This site on an EXPN protein (a non-catalytic module family) from Agaricomycetes poses a problem of mixed chemistry. Glycine- and proline-rich loops expose backbone, acidic side chains sit among them, and the nonpolar patches are small. An antibody Fv must cover those patches while compensating polar groups for the water it displaces.

Target sequence: MRLLVQLFALATLFTMTAAQNHTGTLFTFDPGLGACGFTNTSDQSVASVSQTFFSAFPGATENPNDNPICTHTLTITFHNTSVTAQIVDVCPGCPDFNVGLSPSAFTKFAPISQGIVNNVTWVVN

Starting Fv: VH: QVQLVQSGAEVKKPGESVKVSCKASGYGFLISFLHWVRQAPGQGLEWMGWIYPASGETQYNEKFKGRVTITADKSTSTAYMELSSLRSEDTAVYYCARFRYREAYWGQGTTVTVSS VL: DIQMTQSPSSLSASVGDRVTITCKASQNIKSWLAWYQQKPGKAPKLLISSATTLQSGVPSRFSGSGSGTDFTLTISSLQPEDFATYFCQQLNKLPFTFGQGTKVEIK

Predicted structure:
């Protein structure tokens, strides 16, 4: 009696979409009720992106609350400092690759009074 | 608690300039975009531009390019919109506004009348 | 620029009527649309954000629908306090643009 189960080569195709590094201006923003439907505060580590970037995110729907980006974090790097923040909002009228951080997260890079940091690198996780 | 309090009504002649103020409170003025929108009598609303007060960066509606200047005074949490070379069609109520994607706050409006 | 066209420009209705106001964008704005109520001599008040999201404190008789280019504000049962002008705003692209408004009059 032969029971030879030819094992199937499990070729799980891991199509890992390469995380795209973006370069843009980091700004700080005042959190509140955001595009993802959450209410956030300045002491939480949260982020915003441009409405162009938000709308182009794979799986984006008619309802901003249902945008898959709302379940993602992003990591911003400037010099040797990195900060990770939950994506919760959009910045209406912002350039495509500008990215926002709540005050508590932004202060890892610069004082609030500075308001922006040019030429940061960031990626959606 | 977000408040945007604007300066009082203005009467101007054609060719003059007007400067409207908007004092903000109850939110992070430096780190929030502040917009200017106008409404002519019996007409719709028209977006004029925004400022990000911390950096002083602005963007303007091309329709007003060269005539509108938006500025901010960080120390007083006050934004200003100046419109030059006024014409009768510039008669409108001018609003400052804070547009968040899920919220919007408006100043009370400033009536500017341009007449000879 | 993205043109926003509202219809009708005005309407008269009775208390309890269902009122429907439409807004059409000249190009696809996804769901980046807000609805406002404005009473005479007052600043606009946000009713609906993101085409469908009812603002806190706004009565549930107000609702928004649509995406892309065609959007609708519905008042399911008109009340006396709903006498106002209603307008849409697109936030998809600068310059932000507004519909010309719909005046709702109560018979």
């Amino acid at each position: 009696m032969r029971l030879l189960v030819q094992l199937f080569a499990l070729a799980t195709l891991f199509t890992m979409t390469a995380a795209q590094n973006h370069t843009g201006t980091l700004f700080t923003f005042d959190p509140g009720l955001g595009a993802c439907g959450f209410t956030n505060t300045s002491d939480q580590s949260v982020a915003s992106v441009s409405q162009t970037f938000f709308s182009a995110f794979p799986g984006a729907t008619e309802n901003p609350n249902d945008n898959p980006i709302c379940t993602h974090t992003l990591t911003i790097t400037f010099h040797n400092t990195s900060v990770t923040a939950q994506i919760v909002d959009v910045c209406p009228g912002c350039p495509d690759f500008n990215v926002g951080l709540s005050p508590s997260a932004f202060t890892k890079f610069a004082p609030i009074s500075q308001g922006i940091v040019n030429n940061v690198t960031w990626v959606v996780n | 608690q977000v408040q945007l309090v604007q300066s009082g009504a203005e009467v101007k002649k054609p060719g003059e300039s007007v400067k409207v103020s908007c004092k903000a409170s109850g939110y992070g003025f430096l780190i929030s975009f502040l917009h200017w929108v106008r409404q002519a009598p019996g007409q719709g609303l028209e977006w004029m531009g925004w400022i990000y007060p911390a950096s002083g960066e602005t963007q303007y509606n091309e329709k007003f390019k060269g005539r509108v200047t938006i500025t901010a005074d960080k120390s007083t949490s006050t934004a200003y919109m100046e419109l030059s070379s006024l014409r009768s069609e510039d008669t409108a109520v001018y609003y400052c506004a804070r547009f968040r994607y899920r919220e919007a706050y408006w100043g009370q409006g400033t009536t500017v009348t341009v007449s000879s | 620029d993205i043109q926003m066209t509202q219809s009708p420009s005005s309407l008269s209705a009775s208390v309890g009527d269902r009122v429907t106001i439409t807004c059409k964008a000249s190009q696809n704005i996804k769901s980046w649309l807000a609805w406002y109520q404005q009473k005479p001599g007052k600043a606009p008040k946000l009713l609906i954000s993101s085409a469908t999201t009812l603002q806190s404190g706004v009565p549930s008789r107000f609702s928004g629908s649509g995406s892309g280019t065609d959007f609708t504000l519905t008042i399911s049962s008109l009340q006396p306090e709903d006498f106002a002008t209603y307008f849409c705003q697109q936030l998809n692209k600068l310059p932000f643009t507004f519909g010309q408004g719909t005046k709702v009059e109560i018979k």

Numbering runs sequentially along each chain. All structures and binding effects here are model predictions, and experiments could show otherwise. Each step is compared with the parent sequence, the best design up to that point.

## Step 1: heavy-chain G28S/R100Y

This pair is predicted to diminish binding sharply. In the parent sequence, the backbone of G28 in CDR-H1 hydrogen-bonds to target D30, while R100 in CDR-H3 bonds to the D30 backbone and forms a salt bridge with target D89. The variant has no reliable pose. Losing positive charge beside acidic residues is a plausible cause, but neither substitution is isolated.

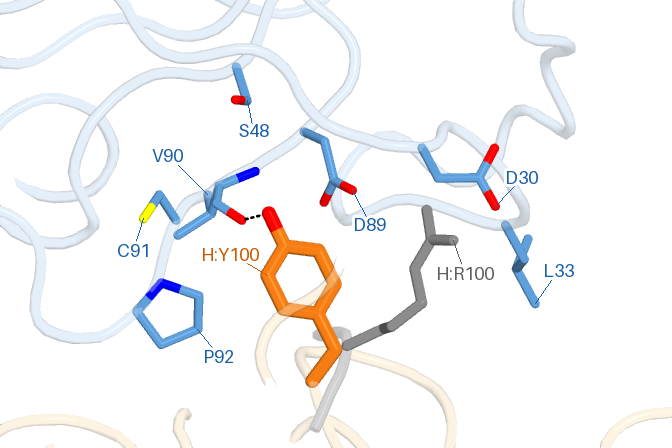
Heavy-chain R100Y near target D30 and D89, with the old side chain gray, the new one orange and target residues blue. In every panel, a dashed line is a polar contact in that particular model; the discussion ignores those that don't recur across predictions.

## Step 2: heavy-chain Y52R, light-chain L91Y

Together these are predicted to diminish binding greatly. In CDR-H2, Y52 hydrogen-bonds to the backbone of target T28 and G115 and rests against G115 and I116; arginine trades all this for contact with target F27. Light-chain Y91 keeps leucine's backbone bond to target Q51. The lost tyrosine is the likelier cause, though the pairing leaves that open.

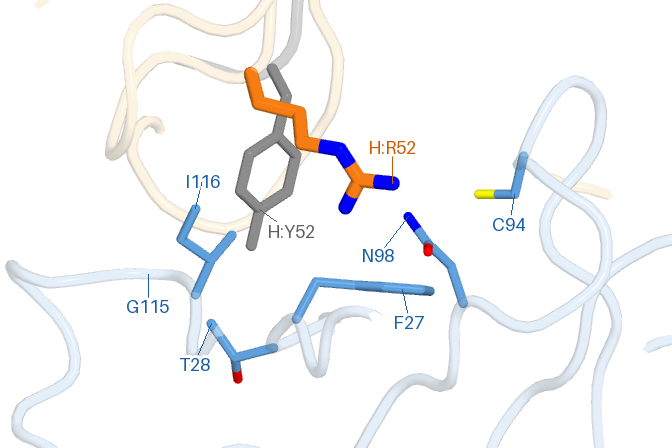
Heavy-chain Y52R beside target F27, T28, G115 and I116.

## Step 3: heavy-chain A54H

Histidine here is predicted to diminish binding substantially. A54 in CDR-H2 only grazes target S113, Q114 and G115, whereas histidine presses against them and hydrogen-bonds to the I112 and S113 backbone. Meanwhile heavy-chain Y52 loses its hold on G115, so the new contacts may come at a neighbor's expense.

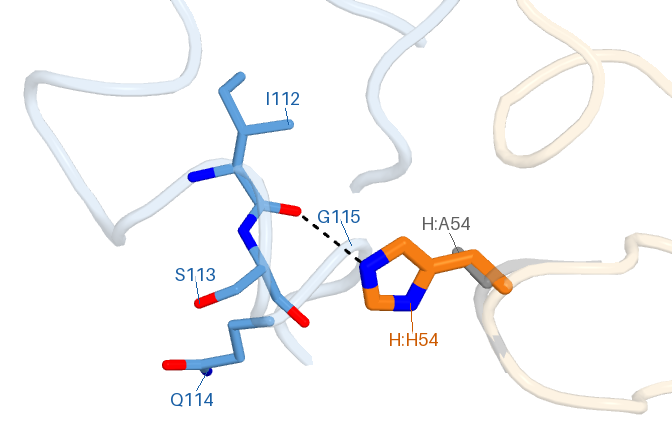
Heavy-chain A54H against target I112, S113, Q114 and G115.

## Step 4: heavy-chain Y52K

The model predicts that lysine diminishes binding. It merely brushes target F27, replacing none of tyrosine's contacts with T28, G115 and I116. A flexible, charged side chain probably cannot match a ring that covers nonpolar surface while positioning a hydroxyl.

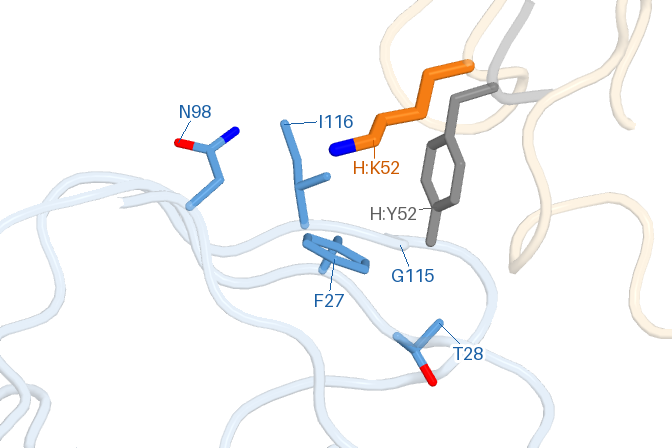
Heavy-chain Y52K near target F27, T28, G115 and I116.

## Step 5: heavy-chain R98T, light-chain F96M

Predicted binding is much diminished. R98 in CDR-H3 forms a salt bridge with target D30, and F96 in CDR-L3 lies against target P92. Threonine removes the charge, and methionine removes an aromatic face well suited to proline. The variant cannot be placed with confidence, and either loss could be responsible.

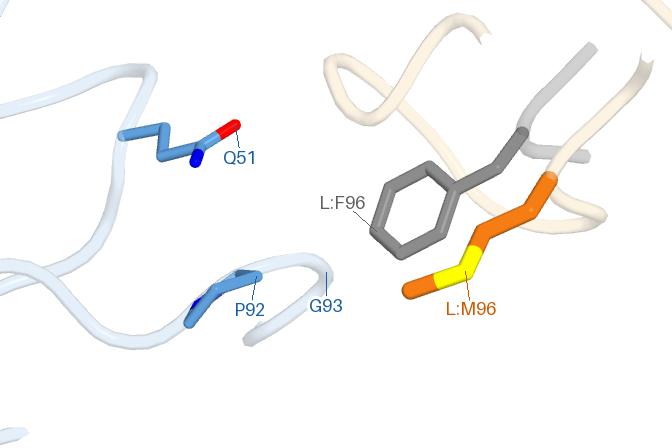
Light-chain F96M near target Q51, P92 and G93.

## Step 6: heavy-chain Y52K/E103F

This combination is predicted to diminish binding severely, and it yields no dependable pose. Lysine again removes the tyrosine, while E103 in CDR-H3 has only glancing contact with target L33 to lose. The drop exceeds that for Y52K alone, suggesting that phenylalanine adds harm in this background, for reasons the contacts do not reveal.

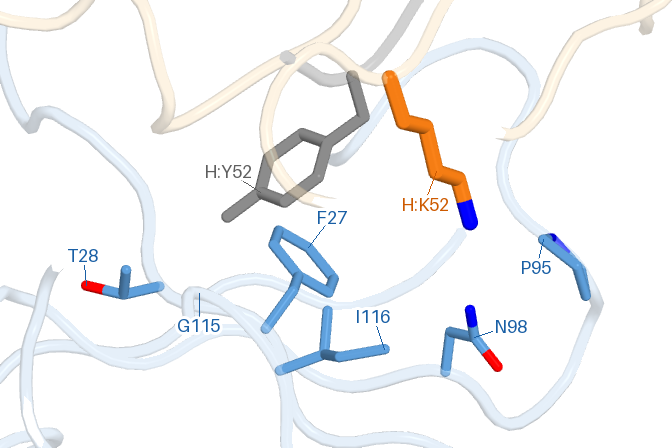
Heavy-chain Y52K near target T28, G115 and I116, with the variant laid onto the earlier design's pose.

## Step 7: heavy-chain I31V, light-chain S31H

These substitutions are predicted to diminish binding by a wide margin. In CDR-H1, valine keeps isoleucine's contacts with target T28, F29 and D30. In CDR-L1, histidine gives up serine's contact and backbone hydrogen bond with target E62 and meets P64 instead. That points toward the light-chain change, although valine's smaller size could also matter.

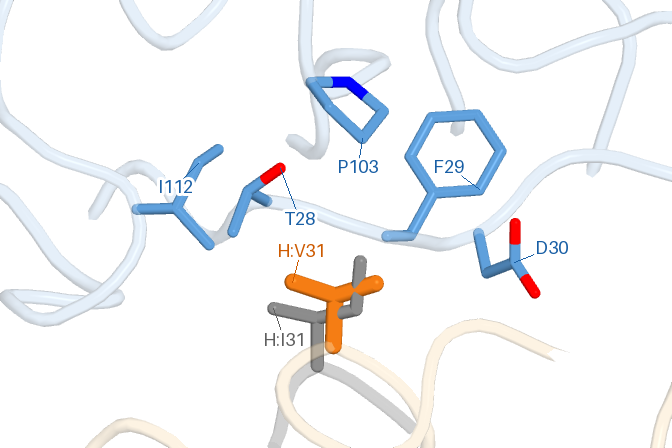
Heavy-chain I31V against target T28, F29 and D30.

## Step 8: heavy-chain G28N

Asparagine is predicted to boost binding, and G28N enters the parent sequence. Glycine's backbone bond to target D30 gives way to faint contact with D30 and I112, so the contacts do not explain the gain. Asparagine may restrain CDR-H1, since it is less flexible than glycine yet tolerates some of the same unusual backbone angles.

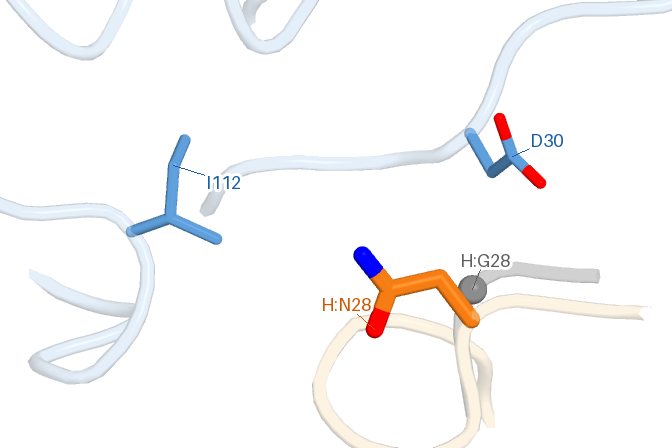
Heavy-chain G28N near target D30 and I112.

## Step 9: heavy-chain A54Q

Glutamine is predicted to diminish binding. Where alanine hardly meets the target, it hydrogen-bonds to the I112 and S113 backbone and leans on S113 and G115. Histidine also added contacts and fared poorly, so crowding or the cost of dehydrating a larger polar group may outweigh the new bonds.

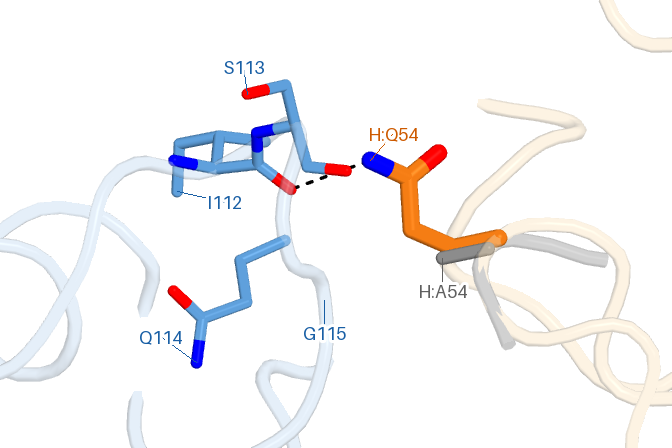
Heavy-chain A54Q beside target I112, S113 and G115.

## Step 10: heavy-chain R100F

This substitution is predicted to diminish binding steeply, and no credible pose emerges. In the current parent sequence, R100 hydrogen-bonds to the target D30 backbone, though the D89 salt bridge is no longer seen. Phenylalanine offers neither a side-chain donor nor a charge. Together with step 1, this suggests that aromatic rings suit this acidic neighborhood poorly.

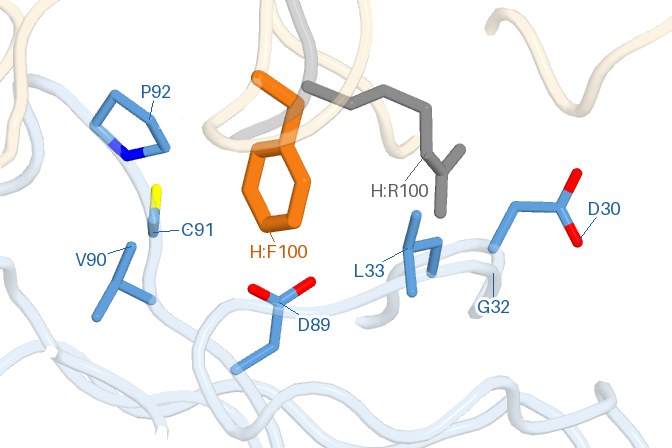
Heavy-chain R100F near target D30 and D89, with the variant laid onto the earlier design's pose.

## Step 11: heavy-chain S55A, light-chain N92L

The pair is predicted to boost binding, and both substitutions are carried forward. In CDR-H2, alanine keeps serine's contact with target I116, which heavy-chain E57 now also reaches. In CDR-L3, asparagine only skims target Q51, whereas leucine settles against Q51 and T52. Both changes may bury nonpolar surface more cheaply, but CDR-H3 contacts also shift, and the credit cannot be divided.

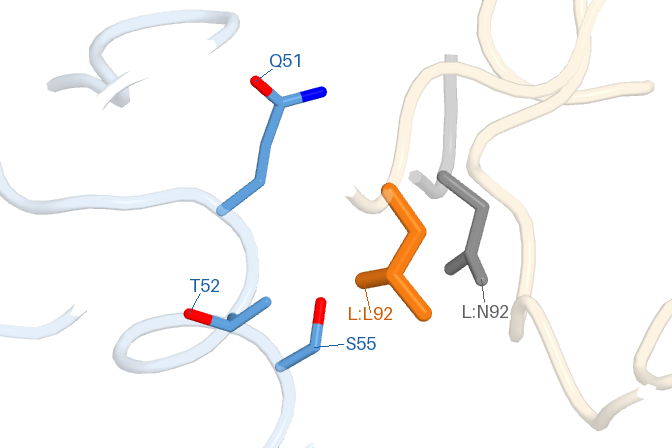
Light-chain N92L beside target Q51, T52 and S55.

## Step 12: heavy-chain Y52S

Serine is predicted to diminish binding markedly. Tyrosine now covers target F27, G115 and I116 and bonds to the T28 and G115 backbone; serine makes no lasting contact. Heavy-chain F33 and E57 lose packing too. A hydroxyl appears to be of little use without the ring that carries it to the target.

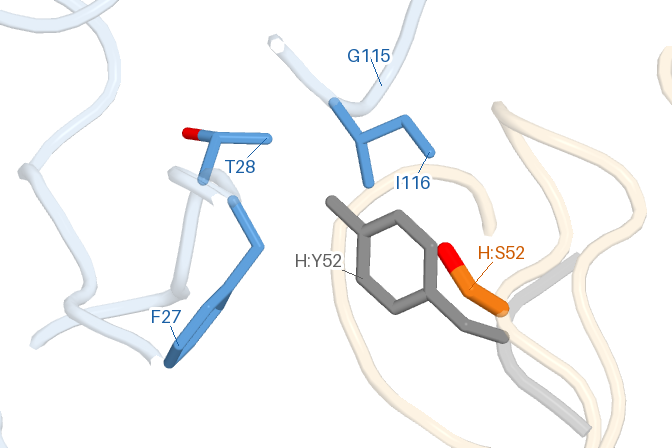
Heavy-chain Y52S near target F27, T28, G115 and I116.

## Step 13: light-chain K30A

Alanine leaves predicted binding essentially unchanged, and the parent sequence keeps lysine. K30 in CDR-L1 hydrogen-bonds to the backbone of target S55, which alanine scarcely reaches. The bond seems to be worth little, perhaps because water can replace it.

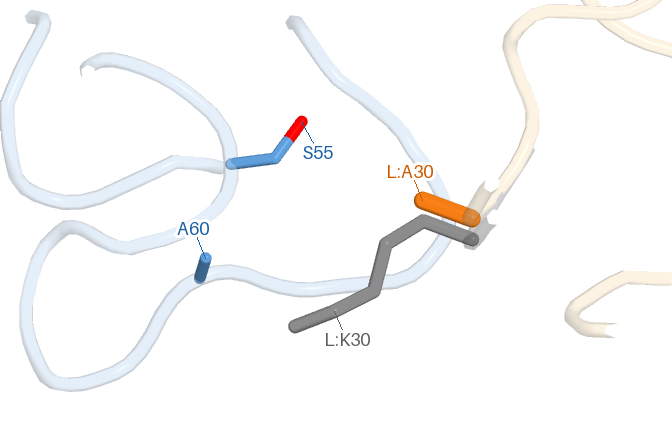
Light-chain K30A near target S55 and A60.

## Step 14: light-chain W32L

Leucine is predicted to boost binding, so W32L joins the parent sequence. In CDR-L1, tryptophan spans target Q51, F54, P64 and V90 and hydrogen-bonds to S55, while leucine contacts just Q51 and P92. Across the interface, heavy-chain N28 gains packing and a backbone bond with target D30, and heavy-chain I31 reaches target P103, although heavy-chain F33 loses its cysteine contacts. The smaller side chain may let the whole Fv seat more favorably.

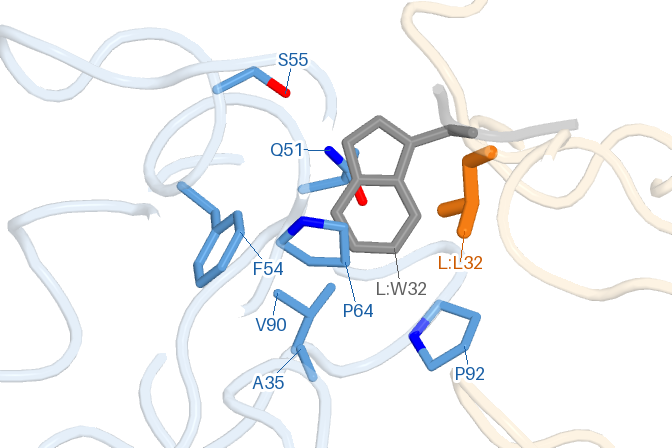
Light-chain W32L among target Q51, F54, S55, P64, V90 and P92.

## Step 15: heavy-chain S32D/R102H

These changes are predicted to diminish binding. R102 in CDR-H3 lies along target L33, G34 and A35, bonding to the G34 and A35 backbone and to N65; the shorter histidine retains only slight contact. In CDR-H1, S32 grazes target D30, whereas aspartate holds no stable contact, and heavy-chain N28 loses D30 as well. Lost hydrogen bonds and repulsion between aspartates are both plausible causes.

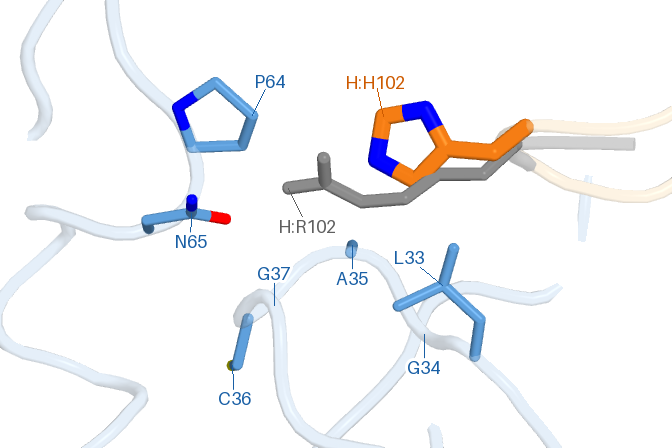
Heavy-chain R102H near target L33, G34, A35 and N65.

## What the predictions favor

The best design carries heavy-chain G28N/S55A and light-chain W32L/N92L. It has a confidently modelled interface and is predicted to bind far better than the starting Fv.

Final Fv: VH: QVQLVQSGAEVKKPGESVKVSCKASGYNFLISFLHWVRQAPGQGLEWMGWIYPAAGETQYNEKFKGRVTITADKSTSTAYMELSSLRSEDTAVYYCARFRYREAYWGQGTTVTVSS VL: DIQMTQSPSSLSASVGDRVTITCKASQNIKSLLAWYQQKPGKAPKLLISSATTLQSGVPSRFSGSGSGTDFTLTISSLQPEDFATYFCQQLLKLPFTFGQGTKVEIK

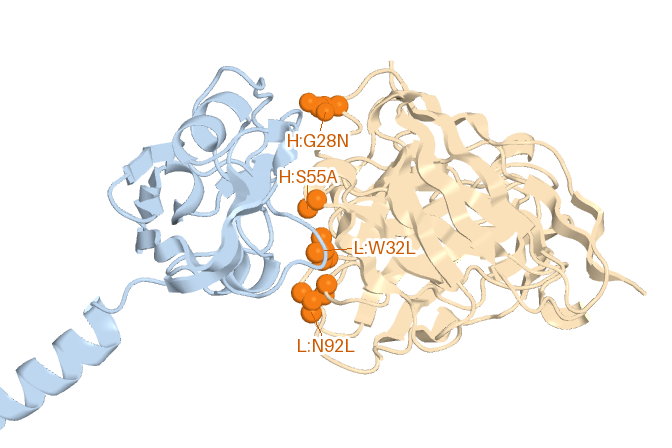
The final complex, with the target pale blue, the binder pale orange and side chains that differ from the start as orange spheres.

On the heavy chain, the predictions favor tyrosine at 52, covering target G115 and I116 while bonding to backbone, and arginine at 100, facing the D30 loop. Arginines at 98 and 102, serving target D30 and the L33–A35 stretch, also look worth keeping, though they were changed only in pairs. Heavy-chain I31 and Y101 supply packing, and asparagine is preferred to glycine at 28.

Elsewhere, modest nonpolar side chains fare well: leucine at light-chain 32 against target Q51 and P92 and, as a pair, leucine at light-chain 92 with alanine at heavy-chain 55. Light-chain F96 covers target P92 and G93, while light-chain 30 tolerates alanine.

The predictions argue against larger polar residues at heavy-chain 54, small or basic ones at 52, and aromatic ones at 100. Extra contacts alone are a poor guide here, since a substitution can add them and still diminish predicted binding.